# Nanobody mutations against Shewanella DsrH

The target is the sulfur relay protein DsrH from Shewanella.

Target sequence: MILHLIQQSPNQDRALACCLPFVQNHDTIMLLGDSINALLLAEWQNRLQPLNVRMLTVDVQARGLTQRLSHCTQISYQEFVSLSLNHSKVISW

Starting nanobody, numbered sequentially rather than by an antibody scheme: QLQLVESGGGLVQAGGSMRLSCAASRNYDAKQSGWHRQAPGKQRELVAKIVNGLPYYADSVKGRFTISRDNTKNTVYLQMNSLKVEDTAVYYCAADETAELLWYWGQGTQVTVSS

Predicted complex (target, then binder):
Amino acid sequence: MILHLIQQSPNQDRALACCLPFVQNHDTIMLLGDSINALLLAEWQNRLQPLNVRMLTVDVQARGLTQRLSHCTQISYQEFVSLSLNHSKVISW
Amino acid sequence: QLQLVESGGGLVQAGGSMRLSCAASRNYDAKQSGWHRQAPGKQRELVAKIVNGLPYYADSVKGRFTISRDNTKNTVYLQMNSLKVEDTAVYYCAADETAELLWYWGQGTQVTVSS
Repeated sequence: MILHLIQQSPNQDRALACCLPFVQNHDTIMLLGDSINALLLAEWQNRLQPLNVRMLTVDVQARGLTQRLSHCTQISYQEFVSLSLNHSKVISW
Repeated sequence: QLQLVESGGGLVQAGGSMRLSCAASRNYDAKQSGWHRQAPGKQRELVAKIVNGLPYYADSVKGRFTISRDNTKNTVYLQMNSLKVEDTAVYYCAADETAELLWYWGQGTQVTVSS
């Protein structure tokens, strides 16, 4: 089980695009910071919808996206620490 | 470890109905639970999910399928109505578990819709 960390939106780099082919069924994608803006784009909504995606509540709130991303699983910093400890590997893209 | 077991699949005529069940091995809290499916030669796709108590559906099943959970919150159901041949797939239950935040899959149940 791999935790994939993405910190930039697809407008800023290719991290998310390069990550997707390596995501296995039990893996988690953690969207940090500006990367959550990917879910405002229809292409990326479609590509991410079958995958296990997480984001921080604080990142959503800081960008005014609480209502628009209410369908996405949001976690606290404490839960993010637990998530990373429970995965066998963490890869930052 | 949380285990998820699907049941209720089988053969059904087009236009028919079927109800899938996903039973958990223990009580659990989840931020997200749902159903995915995989047809032969295709990628696994989301069918329906519950996030924070609210249901969400893929466009291809809206109005035909209903996701729900029972009073114990230990079993998640997928009611499938007006079934089409293109709904033929292996259906997988999935959920996270709040305590470990890991993603769990069932082994799948076959749904075959004949014309």

All structures and binding outcomes here are computed predictions, with no experiments behind them.

## Round 1: K31R

Does K31R make the nanobody bind the target better? No, it is predicted to bind worse. In the parent sequence, K31 of the binder's CDR1 rests against target T73 and I75 and forms a salt bridge with target E79. Arginine keeps the charge, so its broader tip may be the difficulty, but the variant has no reliable pose to confirm this.

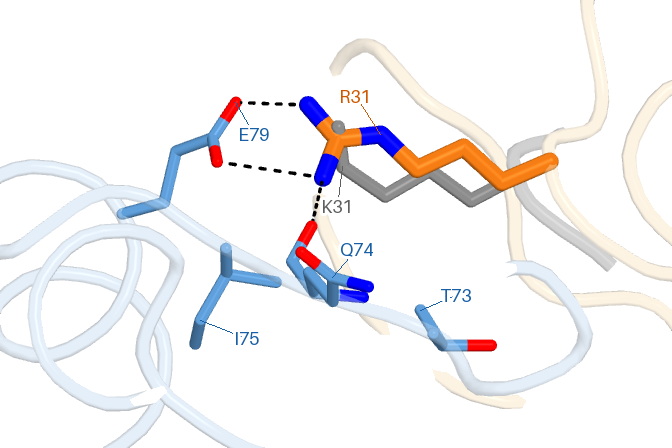
K31R beside target T73, I75 and E79, with the old side chain gray, the new one orange and target residues blue. Each close-up shows one of several predicted models, with close polar atoms joined by dashes; the text follows the consensus of the predictions, so the two can differ.

## Round 2: K31Y

Should K31Y be avoided? Yes, predicted binding drops sharply. Tyrosine puts a neutral aromatic ring where the binder's lysine pairs with target E79. The new contacts are uncertain, but losing the charge and adding bulk near target T73 and I75 could both contribute.

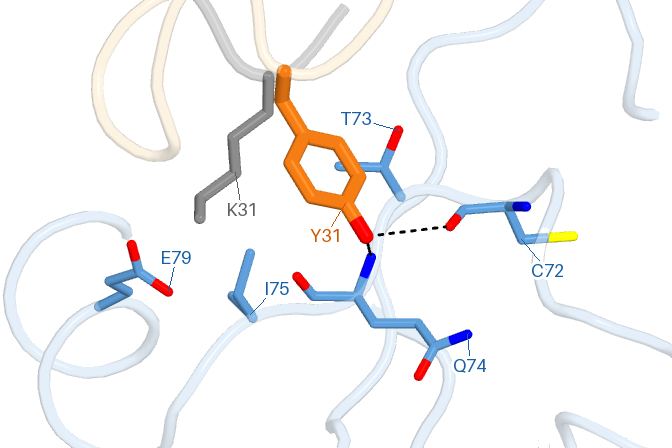
K31Y with target C72, T73, Q74, I75 and E79.

## Round 3: L102Y

If the L102Y variant were made, would it lose its grip on the target? Yes, its grip is expected to loosen greatly. L102, in the binder's CDR3, lies against target M1 and N86. With tyrosine, the complex cannot be modelled with confidence. A long, flat ring may fit poorly where a branched leucine sits comfortably.

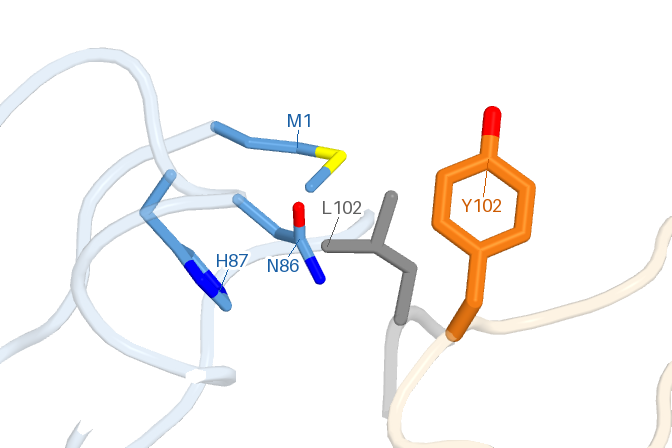
L102Y near target M1, N86 and H87.

## Round 4: D96I

Would D96I make a stronger or a weaker candidate? A much weaker one, the prediction suggests. D96 of the binder's CDR3 sits against target R54 and forms a salt bridge with it. Isoleucine offers that arginine neither a countercharge nor a side-chain hydrogen bond, which may be why no convincing arrangement emerges.

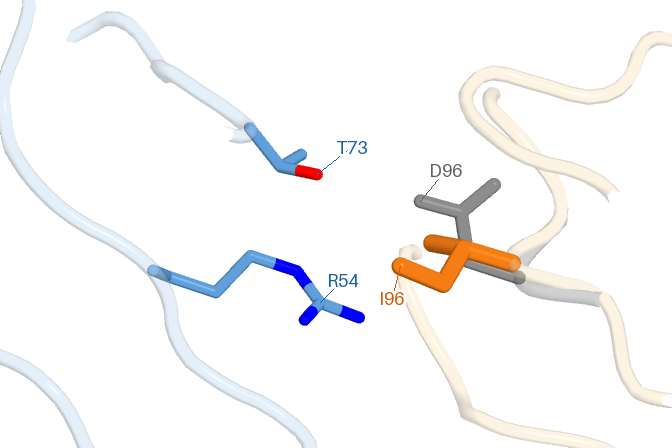
D96I beside target R54 and T73.

## Round 5: L102V

Is there any binding benefit from L102V? None; it is a large predicted liability. Valine remains hydrophobic, but it is shorter than leucine and branches closer to the backbone. It may fall short of target M1 and N86, although its placement is too uncertain to tell.

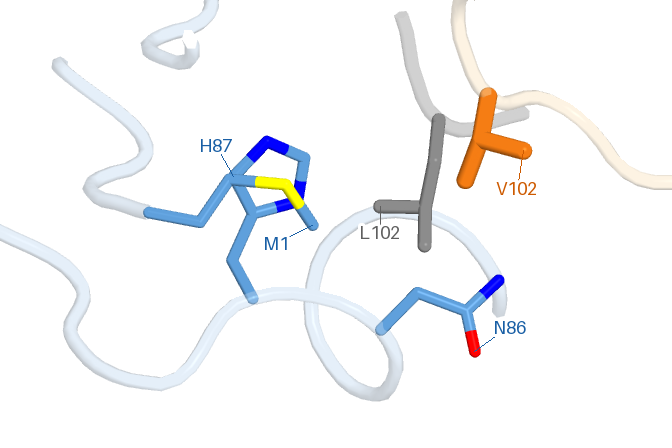
L102V with target M1, N86 and H87.

## Round 6: L102D

Does L102D help or harm binding? It harms predicted binding severely. Aspartate branches like leucine but brings a negative charge to the spot beside target M1 and N86, and no dependable pose results. Together with the tyrosine and valine variants, this suggests that binder position 102 needs both leucine's shape and its nonpolar surface.

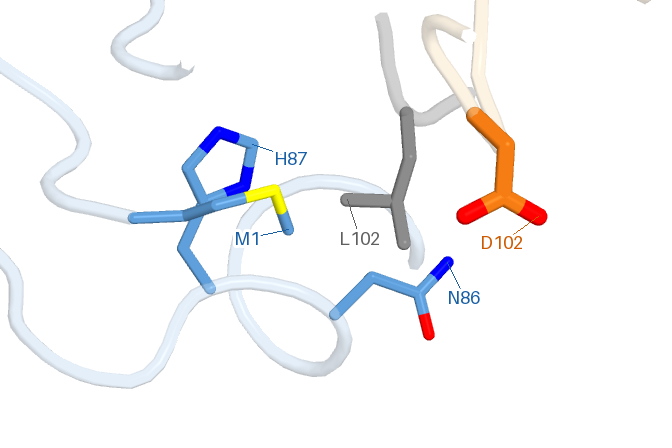
L102D next to target M1, N86 and H87.

## Round 7: D96G

Does D96G improve binding? No, computed binding is far worse, and the docking becomes uncertain. Glycine removes the binder side chain that pairs with target R54 and may also loosen CDR3. Since isoleucine fares badly too, the missing carboxylate is the simpler explanation.

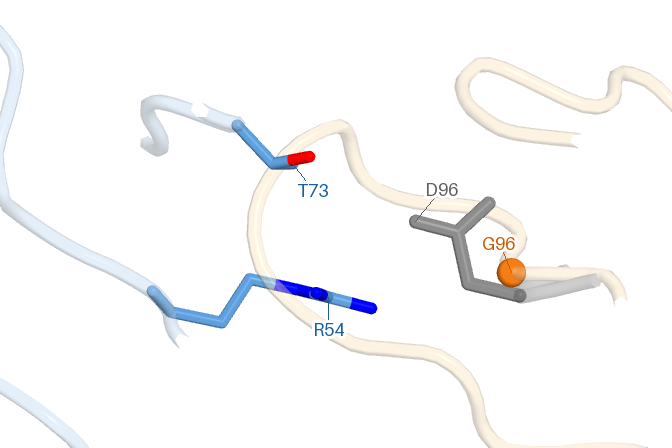
D96G laid onto the parent's pose, with target R54 and T73.

## Round 8: D96Y

Is D96Y a mutation to avoid? Yes, modelled binding falls steeply. Tyrosine can stack against arginine in other settings, but here it yields no trustworthy contacts to replace the salt bridge with target R54. Three very different neutral replacements point toward a need for negative charge at binder position 96.

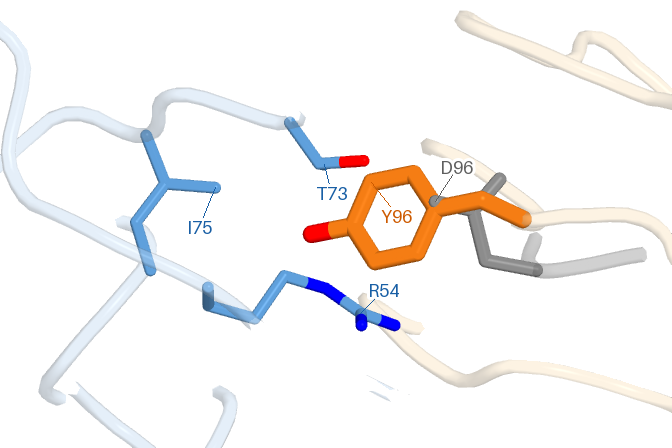
D96Y near target R54, T73 and I75.

## Round 9: K31H

Would K31H loosen the nanobody's hold? Yes, the predicted hold is weaker. Histidine is shorter than lysine and mostly uncharged at neutral pH, so it is probably a poorer partner for target E79. The model leaves open whether any contact with target T73 and I75 survives.

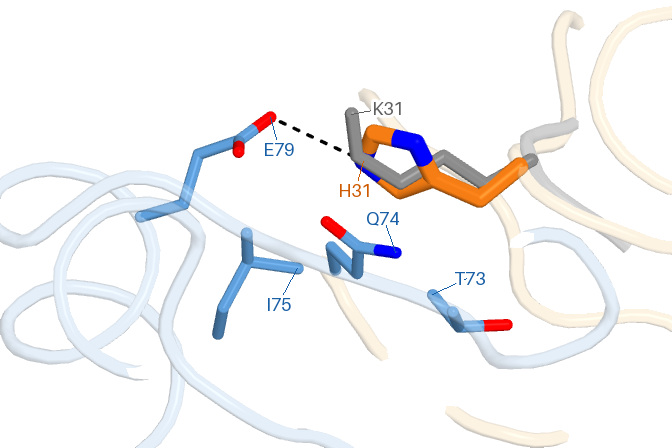
K31H with target T73, Q74, I75 and E79.

## Round 10: K49N

Is the K49N variant a stronger or a weaker candidate? Far weaker, according to the prediction. K49, in the binder's CDR2, makes a hydrogen bond to the backbone of target H71. Asparagine can also donate hydrogen bonds, but it lacks lysine's reach and charge. Either loss could matter, and the variant's position is too uncertain to separate them.

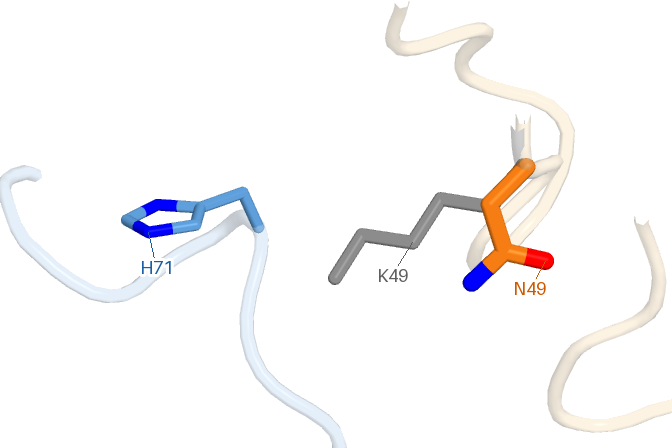
K49N superimposed on the parent's pose, beside target H71.

## Round 11: K49H

Does K49H bring any binding benefit? No, it carries a heavy predicted cost. A compact ring replaces the flexible lysine that reaches the backbone of target H71, and the binder finds no well-defined placement. As with asparagine, polarity alone seems unable to stand in for a long, positively charged side chain.

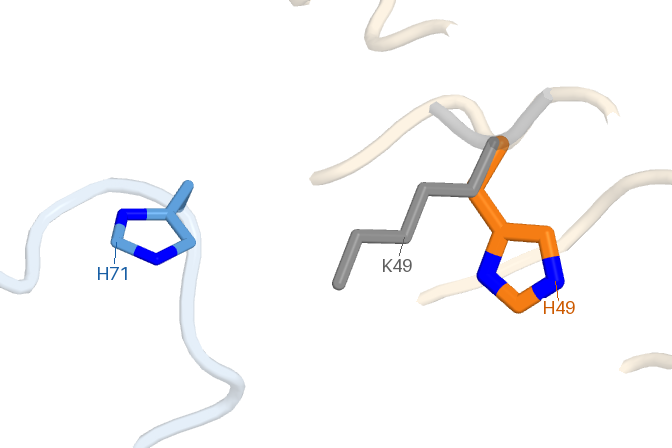
K49H laid onto the parent's pose, with target H71.

## Round 12: V51M

Is V51M a help or a harm? A considerable harm to predicted binding. V51 of the binder's CDR2 leans on target H71. Methionine is longer and more flexible, and it may give up that compact fit without offering a useful polar contact in return. With no credible pose, the cause remains unclear.

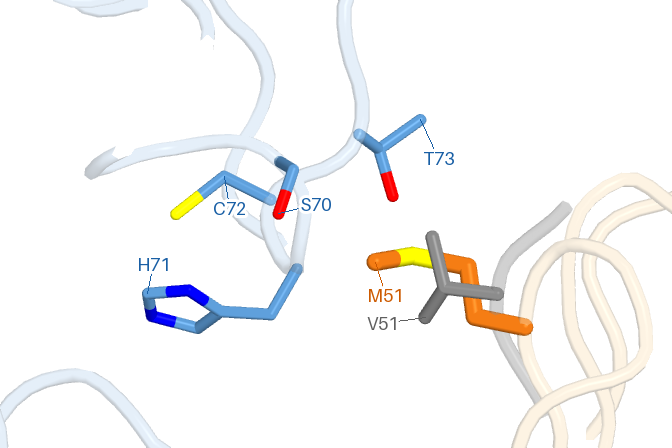
V51M alongside target S70, H71, C72 and T73.

## Round 13: Y56Q

Does the nanobody bind better with Y56Q? No, predicted binding stays about the same. Y56, in the binder's CDR2, lies against target H71. Glutamine keeps that contact and adds a hydrogen bond to the H71 backbone, while binder K49 loses its own bond there and binder V51 gains contact with target C72. The exchanges appear to balance, and the parent sequence keeps Y56.

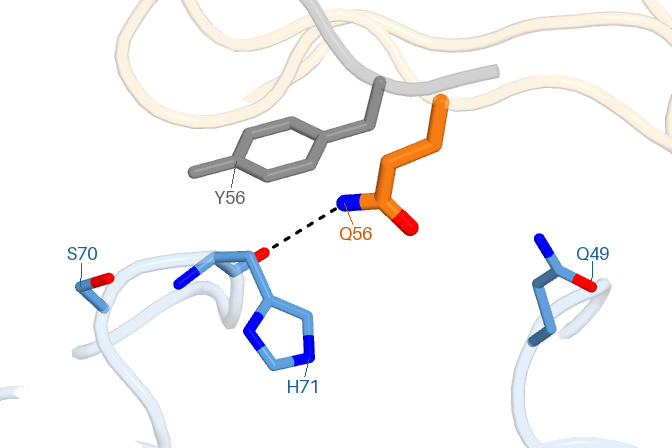
Y56Q with target Q49, S70 and H71.

## Round 14: K31D

Should a designer steer clear of K31D? Yes, expected binding declines sharply. A short acid replaces the binder's lysine, plausibly turning attraction to target E79 into repulsion, though the new contacts cannot be assigned reliably. Lysine outranks arginine, histidine, tyrosine and aspartate here, which suggests that charge and shape both count.

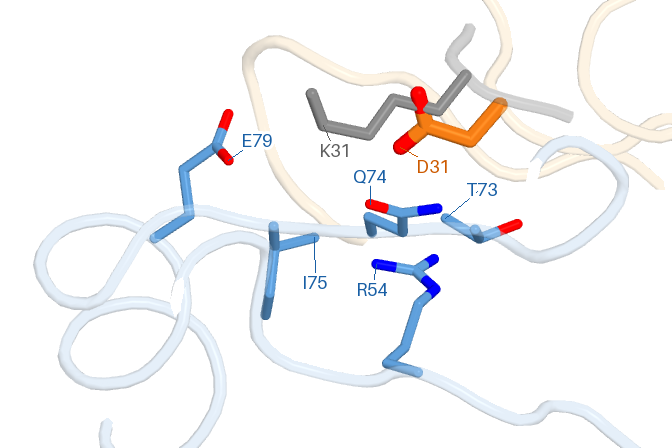
K31D near target R54, T73, I75 and E79.

## Round 15: V51E

Would the V51E variant lose its grip? No, its modelled grip is about the same. Glutamate trades valine's contact with target H71 for one with C72, and it hydrogen-bonds to both the backbone and side chain of target T73. These bonds may explain why it is tolerated where methionine is not.

Other contacts shift as well. Binder L46 moves from target Q49 to P50, and binder K31 loses touch with target I75. Binder K49 leaves target H71 to lie against target Q49 and bond to its backbone. With no net gain, the parent sequence remains the starting one.

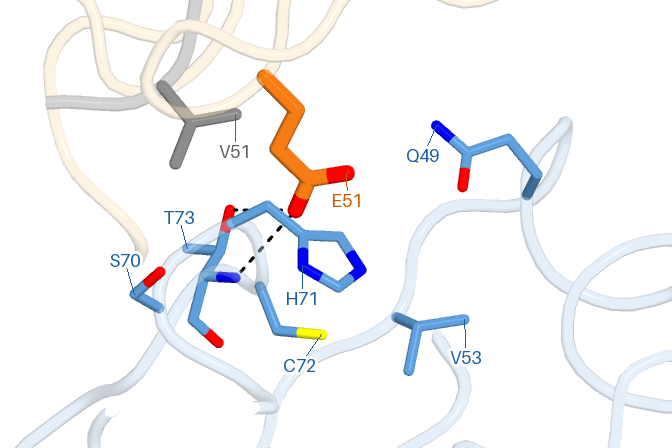
V51E beside target Q49, H71, C72 and T73.

## Round 16: E100D

Would E100D give a stronger or a weaker candidate? A far stronger one, by prediction. Before and after, this CDR3 residue uses its backbone to hydrogen-bond to target N86, so the contacts do not explain the gain. Aspartate keeps the charge on a shorter side chain, which might favor a suitable loop shape. E100D joins the parent sequence.

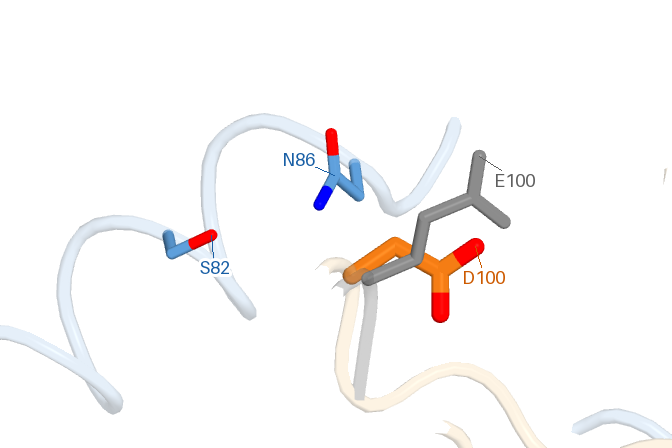
E100D with target S82 and N86.

## Round 17: Q32E

Is there any benefit from adding Q32E? Yes, predicted binding improves. Q32, in the binder's CDR1, hydrogen-bonds to target T73. Glutamate, nearly identical in shape, keeps that bond and adds a salt bridge with target R54, the likely source of the gain. Binder D96 keeps its own bridge to R54 but no longer packs against it, and binder Y56 gains a hydrogen bond to the backbone of target S70. The parent sequence now carries Q32E/E100D.

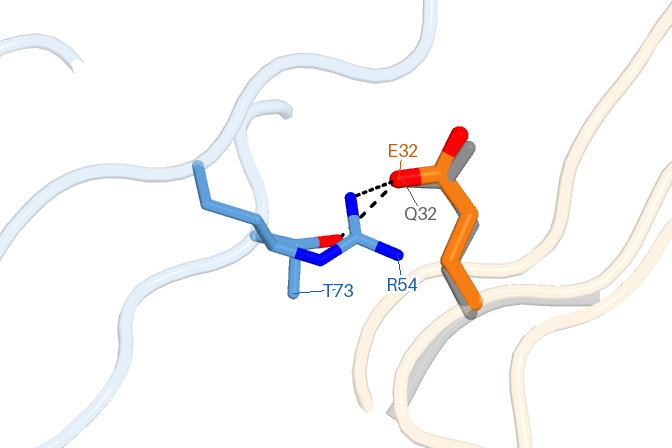
Q32E beside target R54 and T73.

## Round 18: E97D

Does E97D help or harm binding? It helps, in the prediction. Neither acid at this CDR3 position makes lasting contact with the target. Elsewhere, binder R44 gains a hydrogen bond to the backbone of target P50, and the backbone of binder W103 gains one to target H26. The effect is probably indirect, perhaps through the way the loop settles. E97D is carried forward.

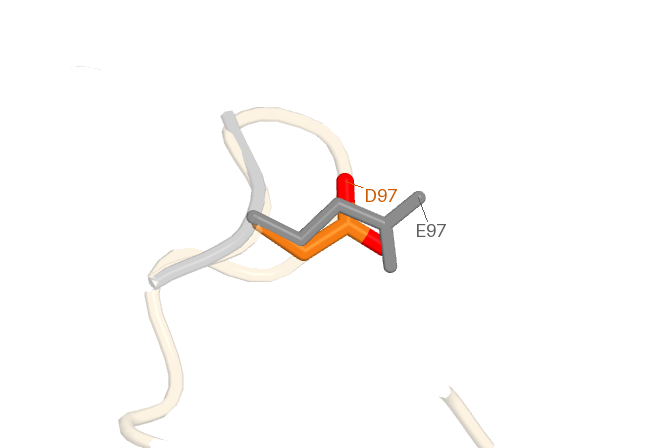
E97D, with no target residue near enough to be drawn.

## The best design and what DsrH favors

The top-ranked variant is Q32E/E97D/E100D. Its interface is confidently modelled, and its predicted binding is far better than that of the starting nanobody.

Final sequence: QLQLVESGGGLVQAGGSMRLSCAASRNYDAKESGWHRQAPGKQRELVAKIVNGLPYYADSVKGRFTISRDNTKNTVYLQMNSLKVEDTAVYYCAADDTADLLWYWGQGTQVTVSS

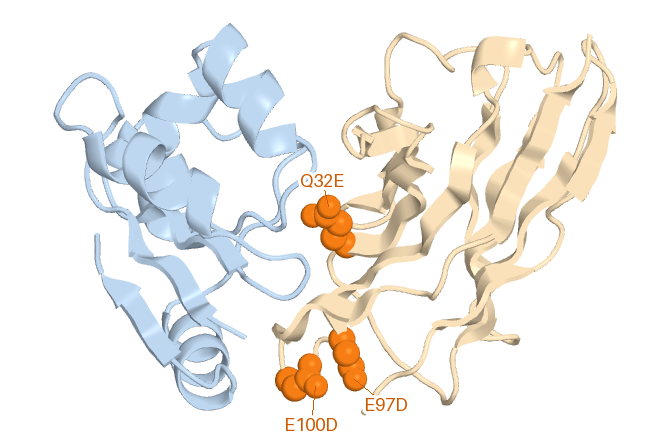
The whole final complex, with the target pale blue, the binder pale orange and the side chains that differ from the start as orange spheres.

The predictions favor matching the target's charges: a lysine at binder position 31 for target E79, and acids at binder positions 32 and 96 for target R54. They also favor lysine at binder position 49, although its particular bond to target H71 can be traded for other contacts.

In CDR3, the preferred design keeps L102 against target M1, N86 and H87, and it uses aspartate over glutamate at positions 97 and 100. Binder L101 covers target E79 and L83, while binder W103 meets target H26 and N52. Framework residues H36, R44, L46 and W105 extend the interface across target N25, H26, Q49 and P50. These framework positions, like L101 and W103, are not varied, so their preferences remain open.

There is some latitude in CDR2, where V51E and Y56Q are each predicted to be neutral. The predictions argue against methionine at binder position 51, against removing the acid at 96, and against replacing K31, K49 or L102, where even the conservative K31R and L102V reduce modelled binding.